# Design review: a minibinder for a toluene dioxygenase ferredoxin

The target was the ferredoxin subunit, or possibly one domain of it, of a toluene 1,2-dioxygenase system from Granulosicoccus. The binder was a 94-residue miniprotein. All structures and binding outcomes here were computed, and none was measured.

Target sequence: MTTTINDINQAGNHRLVALDELKPGVPYRVLHEGTGILLCLVEGTVHAVHDTCTHEDISLSLGVLCEHRLRCPLHGSQFDIRTGKVLDEPAEADLPVFDVSIVDGWVCI

Starting design: QHFPNQDLFEVMKRPIEKVRRENGLSDKNVHSLRKQGLKKLQKVDRQDLINSPLIVPATVTTKSGKTLEFEFVFYAEEISPGVYELKVRLRRIQ

The two are predicted to dock like this:
């Protein structure tokens, strides 16, 4: 598994979830310091975005993930989970993204 | 027990459009119904749906100020051994 340079230089000590709990293509919600973080395992890489849709206060953990596109269950807007970029209306703002790393089989922040 | 990845926006679309047509609901009403259903569903472990449906009351207010009451039923349906789909029914109750 390839770890990014940021993961190596910023290897967090806080374990969010064991990597083997993540299913490819299935969003996984965790809480970290009161913030909902959505973990998405796609093509061997774990992406982390804010769990709440920018348009409405709805968890994206109920969303469907097709490759790197995450669709909000409320209004159907899609986001690119690699960058957080909003891809279509009615959402207008990007999702915050988080840096995570994989250390000893755990997704860490 | 396994739930396939489902597009809940699409799963909820047909039940909501049915009540929209039957009751003349606005886009704002439809959005509100979907949000009320999802706010409760996001708090439930889908494995629990295998044994007990989730019943969610929902309300909208018409332009005339009348309150309409609806009920979501979220439930699991076994589509093959050990594989379940989330299903949704929605009906007006008042």
């Amino acid at each position: 598994m390839t770890t990014t340079i940021n993961d190596i230089n910023q290897a967090g000590n806080h374990r969010l979830v064991a990597l083997d709990e993540l299913k490819p293509g299935v969003p996984y919600r965790v809480l970290h310091e009161g913030t909902g973080i959505l973990l998405c395992l796609v093509e061997g890489t774990v992406h982390a975005v804010h769990d709440t849709c920018t348009h409405e206060d709805i968890s994206l953990s109920l969303g469907v993930l097709c490759e790197h596109r995450l669709r909000c269950p409320l209004h159907g807007s899609q986001f690119d989970i690699r960058t957080g970029k909003v891809l279509d209306e009615p959402a207008e703002a990007d999702l915050p993204v988080f840096d995570v790393s994989i250390v000893d089989g755990w997704v860490c922040i | 027990q396994h739930f396939p990845n489902q597009d809940l926006f699409e799963v909820m679309k047909r039940p909501i459009e049915k009540v929209r047509r039957e009751n003349g609901l606005s886009d704002k009403n439809v959005h509100s119904l979907r949000k009320q259903g999802l706010k409760k569903l996001q708090k439930v472990d889908r494995q629990d749906l295998i044994n007990s449906p989730l019943i969610v009351p929902a309300t909208v207010t018409t332009k005339s100020g009348k309150t309409l009451e609806f009920e979501f039923v979220f439930y699991a349906e076994e589509i093959s051994p050990g594989v379940y789909e989330l299903k949704v029914r929605l009906r007006r109750i008042q």

The site had a hydrophobic center, formed by the target's Ile58, Leu62, Pro73 and Leu74, with acidic Glu56 and Asp57 on one flank and Val64 and basic Arg71 on the other. The binder's second helix laid Leu38 and Leu41 on the center and paired Lys35 and Lys39 with the acids. From its first helix and the preceding loop, Phe9 rested on the target's Arg71 and Pro73 through Gly76, while Asp7 and Glu10 formed salt bridges with that arginine.

Each step made one mutation in the working design, meaning the best binder so far, and was judged against it.

## Step 1: F72W

With F72W, binding to the target was predicted to be better. Position 72 lay in the binder's second strand, where neither phenylalanine nor tryptophan kept contact with the target. Elsewhere, the binder's Arg34 gained a hydrogen bond to the backbone of target Pro73, and its Gln42 gained a backbone hydrogen bond to target Arg29. The larger ring may have acted indirectly, by adjusting how the binder sat. F72W joined the working design.

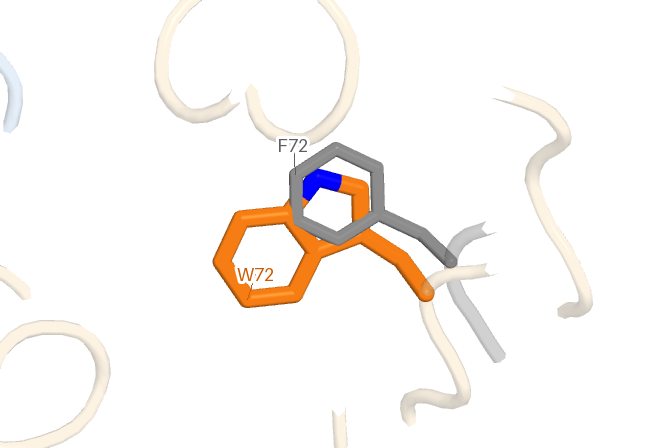
F72W, with the old side chain in gray and the new in orange; target residues, blue in these close-ups, are too distant to appear here. Each close-up shows one of several predicted models, with close polar atoms joined by dashes; only those that persist from model to model count as bonds in the text.

## Step 2: T59K

Taken alone, the T59K variant was expected to bind about as tightly as the working design. Neither the threonine nor the longer, charged lysine engaged the target from this position in the binder's first strand. The mutation was not kept.

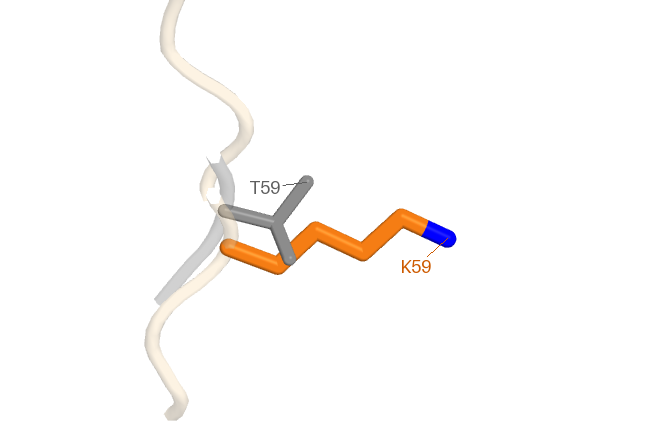
T59K, with no target residue near enough to be drawn.

## Step 3: L86I

For L86I, the computed call was no difference. This swap between hydrophobic isomers lay in the binder's third strand, off the interface. The binder's His2 picked up contact with target Lys23, while its Arg34 lost the hydrogen bond to target Pro73, so that bond alone was apparently not decisive. Leucine stayed.

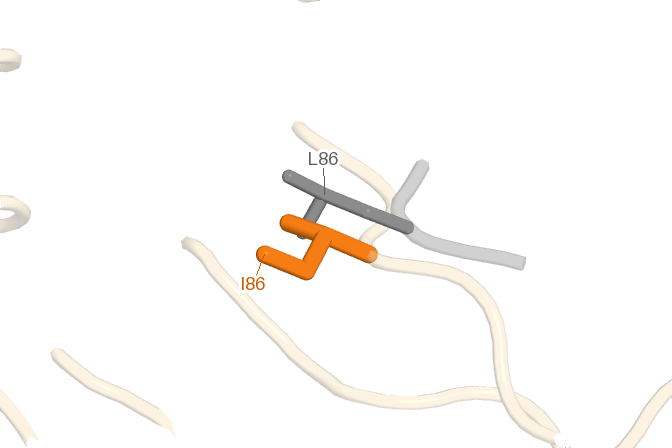
L86I, with no target residue within drawing range.

## Step 4: N5H

When N5H was made, predicted binding was poorer. In the binder's N-terminal loop, Asn5 had touched target Val64 and hydrogen-bonded to the backbones of Gly25 and Leu65. Histidine instead lay against Pro27 and Val64 and bonded to the backbone of Gly63. The binder's second helix also lost contacts, including that of Leu41 with target Leu62, suggesting that the bulkier ring had shifted the fit. The mutation was dropped.

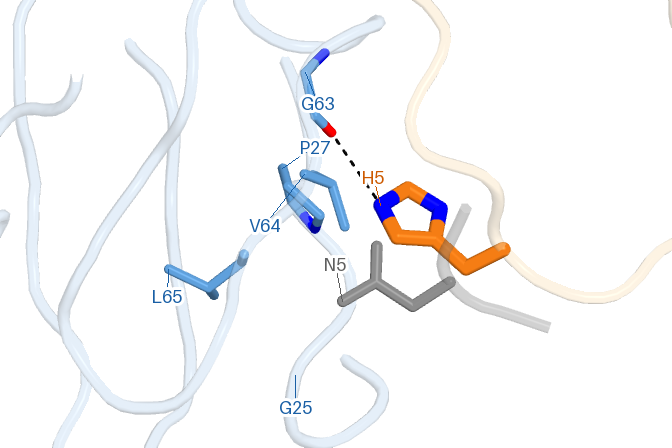
N5H beside the target's Gly25, Pro27, Gly63, Val64 and Leu65.

## Step 5: K39H

On its own, K39H was predicted to leave binding about as tight as before. From the binder's second helix, Lys39 had made a salt bridge and a backbone hydrogen bond with target Asp57 and leaned on Ile58. The shorter, mostly neutral histidine only grazed those residues. This charge pair seemed to add little, perhaps because water competes well for exposed charges. Lysine was retained.

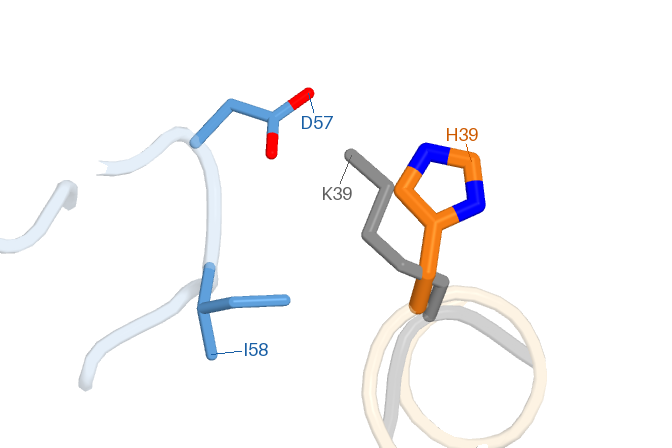
K39H next to the target's Asp57 and Ile58.

## Step 6: L41V

The prediction for L41V was much worse binding. Leu41, in the binder's second helix, had packed against target Leu62, which the shorter valine scarcely reached. The binder's His31 also lost its packing on target Glu56, and its Arg34 the bond to Pro73. The position probably needed enough length to cover Leu62, and valine's low helix propensity may have added to the cost. It was rejected.

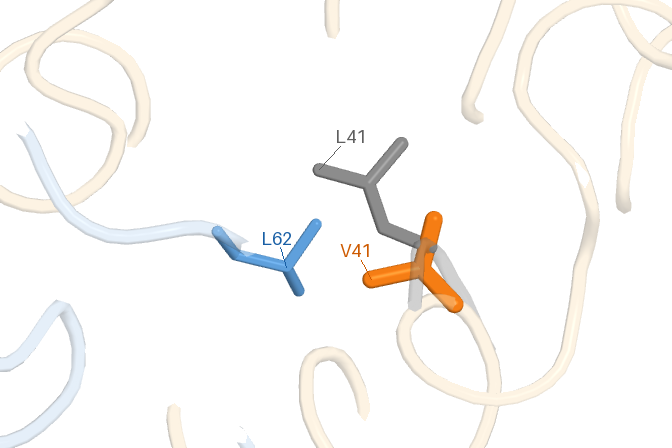
L41V opposite the target's Leu62.

## Step 7: L38G

With L38G, binding was expected to be far poorer. Leu38 had reached from the binder's second helix into the hydrophobic center, touching the target's Ile58, Leu62, Pro73 and Leu74. The glycine variant could not be placed reliably on the target, so its contacts were unknown. Removing the side chain presumably emptied that center and may have loosened the helix. The mutation was discarded.

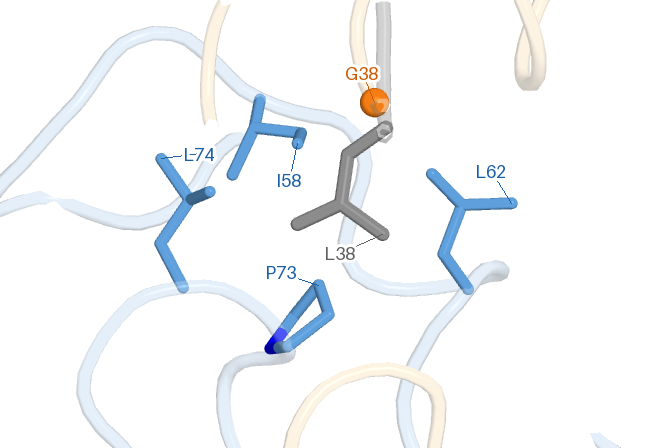
L38G with the target's Ile58, Leu62, Pro73 and Leu74.

## Step 8: R34W

In isolation, the R34W variant was predicted to bind less tightly than the working design. Like the arginine at this position in the binder's second helix, tryptophan hydrogen-bonded to the backbone of target Pro73 and packed against Leu74. The binder even added contacts, from Leu8 to target Pro73 and from Lys35 to target Ile58. The contacts therefore did not explain the decline, and arginine stayed.

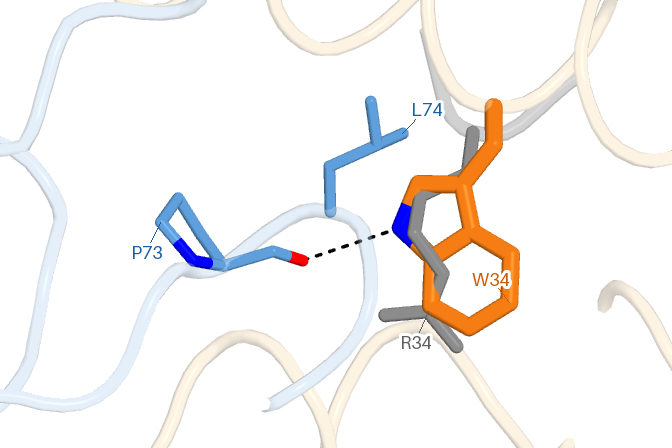
R34W alongside the target's Pro73 and Leu74.

## Step 9: Q42H

For Q42H, the computed verdict was worse. Gln42, in the binder's second helix, had hydrogen-bonded to the backbone of target Ser59 and made a backbone hydrogen bond with Arg29. Histidine still lay against the target's Ser59 and Leu62 but formed neither bond, and the binder's Lys39 slipped off target Ile58. A flexible amide probably met the target's backbone more readily than a rigid ring could. Glutamine was kept.

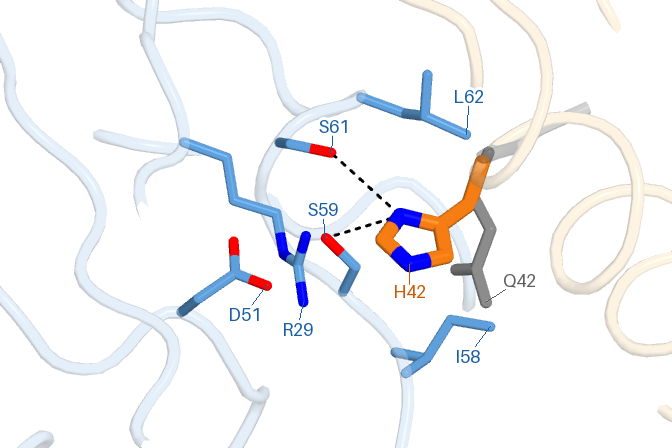
Q42H near target residues including Arg29, Ile58, Ser59 and Leu62.

## Step 10: F9D

Once F9D was made, modelled binding was much poorer. Phe9, in the binder's first helix, had spread its ring over the target's Arg71, Pro73, Leu74, His75 and Gly76. Aspartate merely brushed Pro73, and the neighboring binder residue Glu10 lost its salt bridge to Arg71. Despite the nearby positive charge, this patch appeared to favor a broad nonpolar surface over a small acid. The mutation was not adopted.

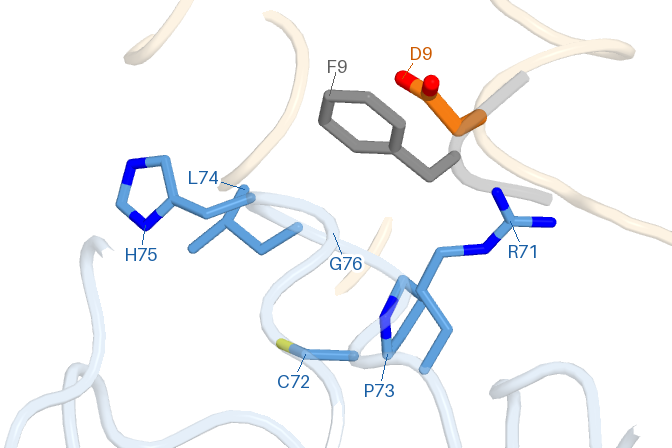
F9D facing the target's stretch from Arg71 to Gly76.

## Step 11: L38M

By itself, L38M was predicted to weaken binding greatly. Methionine kept leucine's contacts with the target's Ile58, Leu62 and Pro73 but missed Leu74. The binder's Asn5 also let go of target Val64 and Leu65, and its Arg34 lost the bond to Pro73. Together with the glycine result, this suggested that the center needed leucine's branched shape as well as its hydrophobicity. Leu38 remained.

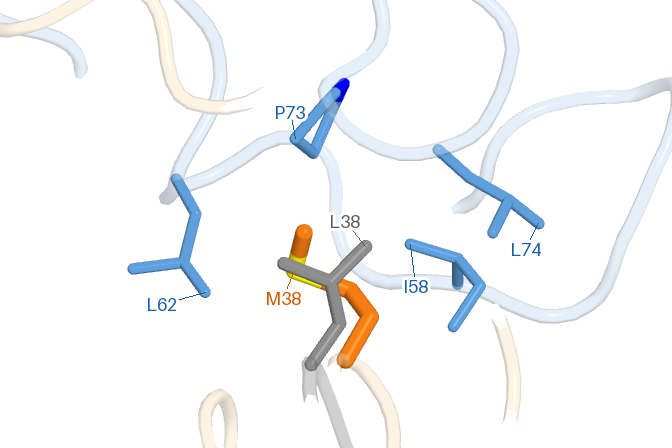
L38M among the target's Ile58, Leu62, Pro73 and Leu74.

## Step 12: D7Y

The computed call on D7Y was far worse. Asp7, in the loop before the binder's first helix, had rested on target Val64 and formed a salt bridge with Arg71. No trustworthy binding arrangement emerged for the tyrosine variant. The lost charge, the added bulk or both could have been responsible, and this step could not separate them. Aspartate was retained.

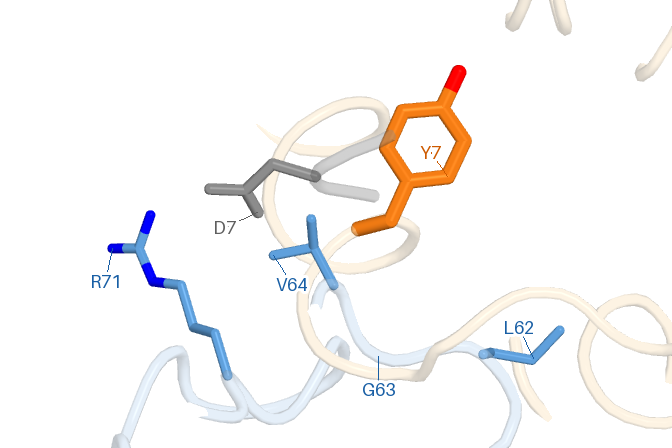
D7Y laid onto the earlier design's pose, with the target's Leu62, Gly63, Val64 and Arg71.

## Step 13: F9S

With F9S, predicted binding was poorer. Serine hydrogen-bonded to target Arg71 but gave up the ring's packing from Pro73 through Gly76, and the binder's Glu10 again lost its salt bridge. The decline was smaller than with aspartate, possibly because of the new bond or the absence of charge. Neither small polar residue seemed able to replace the aromatic surface, and Phe9 stayed.

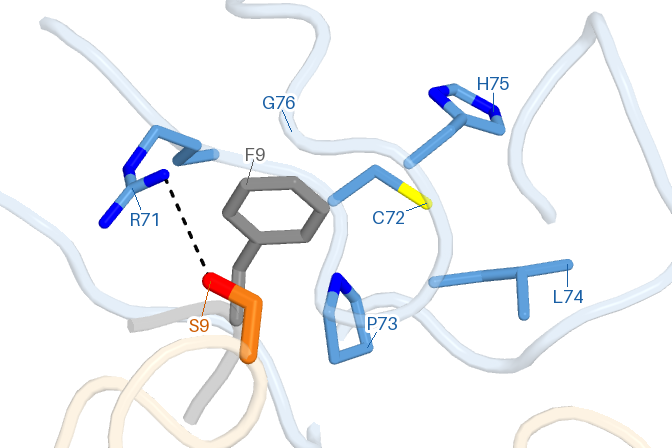
F9S with the target's residues Arg71 through Gly76.

## Step 14: L41Y

Taken alone, the L41Y variant was expected to bind more tightly than the working design. Tyrosine packed against target Leu62, as leucine had. Elsewhere, the binder's Gln1 and Pro4 settled onto target Val26 and its Leu8 reached target Pro73, while its Asn5 released Gly25, Val64 and Leu65. Read alongside valine, this suggested that a larger side chain suited position 41, though some of the gain may have come from the rearranged N-terminal loop. L41Y was carried forward with F72W.

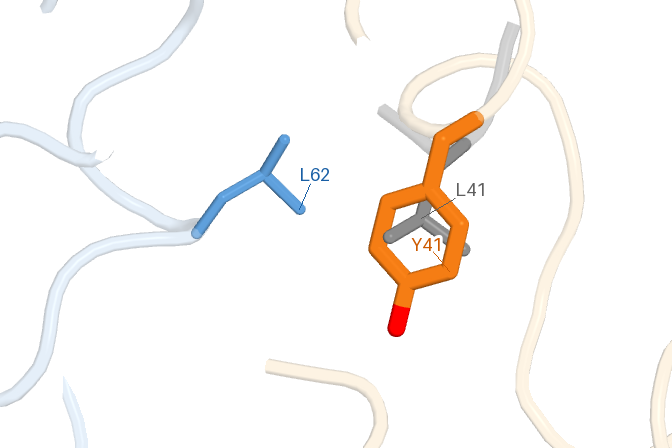
L41Y opposite the target's Leu62.

## Step 15: P4V

For P4V, the prediction was no real difference. Pro4, in the binder's N-terminal loop, had touched target Val26. Valine made no lasting contact, and the binder's Gln1 left Val26 too. This peripheral packing therefore seemed dispensable, and an unlikely main source of the previous gain. Proline stayed.

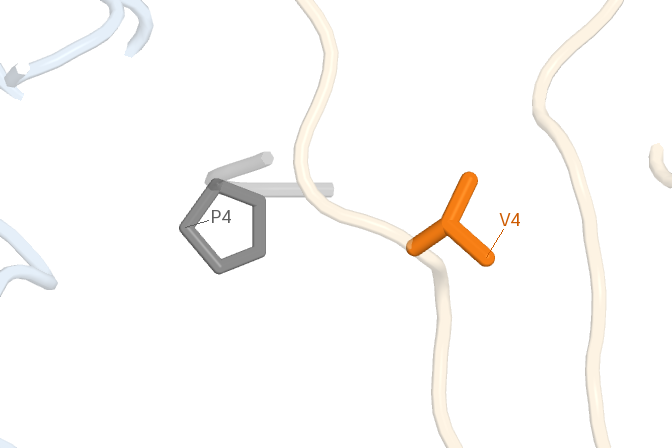
P4V with the old binder laid onto the new pose and no target residue close enough to show.

## Step 16: Q6H

When Q6H was introduced, binding was predicted to be far poorer. In the binder's N-terminal loop, Gln6 had only skimmed target Val64, and histidine only skimmed Leu62. The binder's Gln1 and Pro4 came off target Val26, and its Leu8 off target Pro73. Histidine may have disturbed the loop leading into the first helix, but these contacts did not fully explain so large a drop. The mutation was set aside.

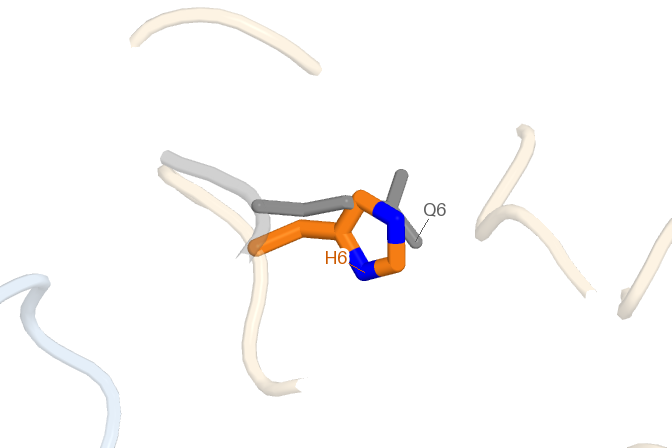
Q6H, with no target residue near enough to appear.

## Step 17: T59K

Added to a working design that now held Tyr41, T59K was expected to bind less tightly. Binder position 59 again had no steady contact with the target. Even so, the binder's Gln1 and Pro4 left target Val26, and its Glu10 lost the salt bridge to target Arg71. The link to those changes was unclear, but a mutation that had been neutral earlier was unfavorable in this background. Threonine was kept.

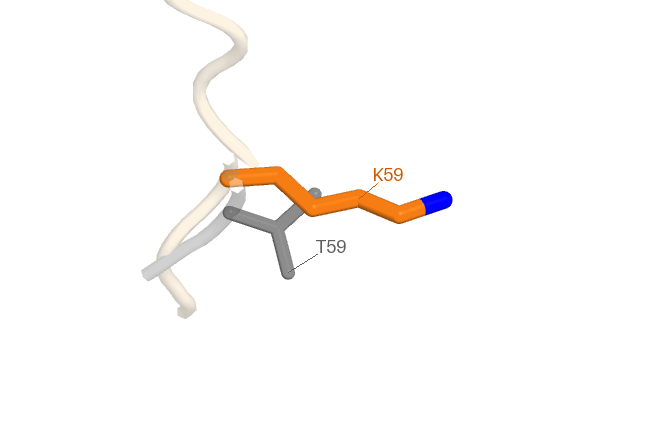
T59K in the Tyr41 background, with no target residue in range.

## The final design

The best design carried F72W and L41Y. It was predicted to bind far better than the starting design, and its interface was modelled with confidence.

Final sequence: QHFPNQDLFEVMKRPIEKVRRENGLSDKNVHSLRKQGLKKYQKVDRQDLINSPLIVPATVTTKSGKTLEFEWVFYAEEISPGVYELKVRLRRIQ

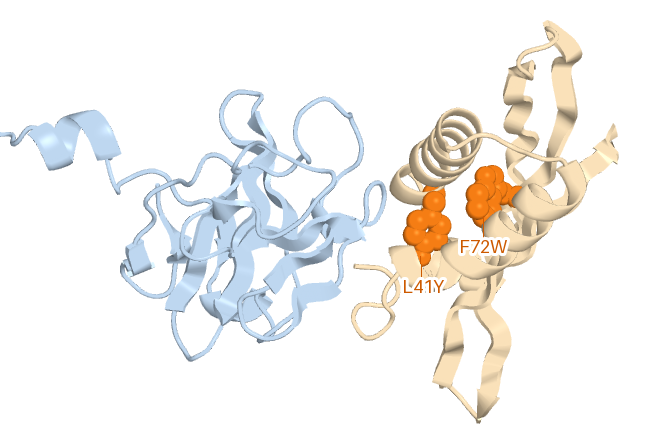
The final complex, with the target in pale blue, the binder in pale orange and the side chains changed by F72W and L41Y as orange spheres.

## What this target wants

The predictions favored close hydrophobic coverage of the target's Ile58, Leu62, Pro73 and Leu74. On the binder, that meant leucine at 38, an aromatic ring at 9 over the target's Arg71 to Gly76 stretch, and a large side chain at 41 against target Leu62, with tyrosine the best tried. Tryptophan at binder position 72 helped without touching the target.

Around that center, the predictions favored the binder's small, acidic Asp7 facing target Arg71, its Gln42 bonding to the target backbone near Ser59, and its Arg34 beside target Pro73 and Leu74. The binder's Glu10 also paired with target Arg71 and its Lys13 put a like charge nearby, but neither was tested. Binder positions 4, 39 and 86 tolerated the replacements tried.

The predictions argued against shrinking binder positions 9, 38 or 41, using methionine at 38, and placing the rings tried at 5, 6, 7, 34 or 42. They also cautioned against treating positions with little or no target contact as free to change, since both Q6H and, alongside Tyr41, T59K lowered predicted binding.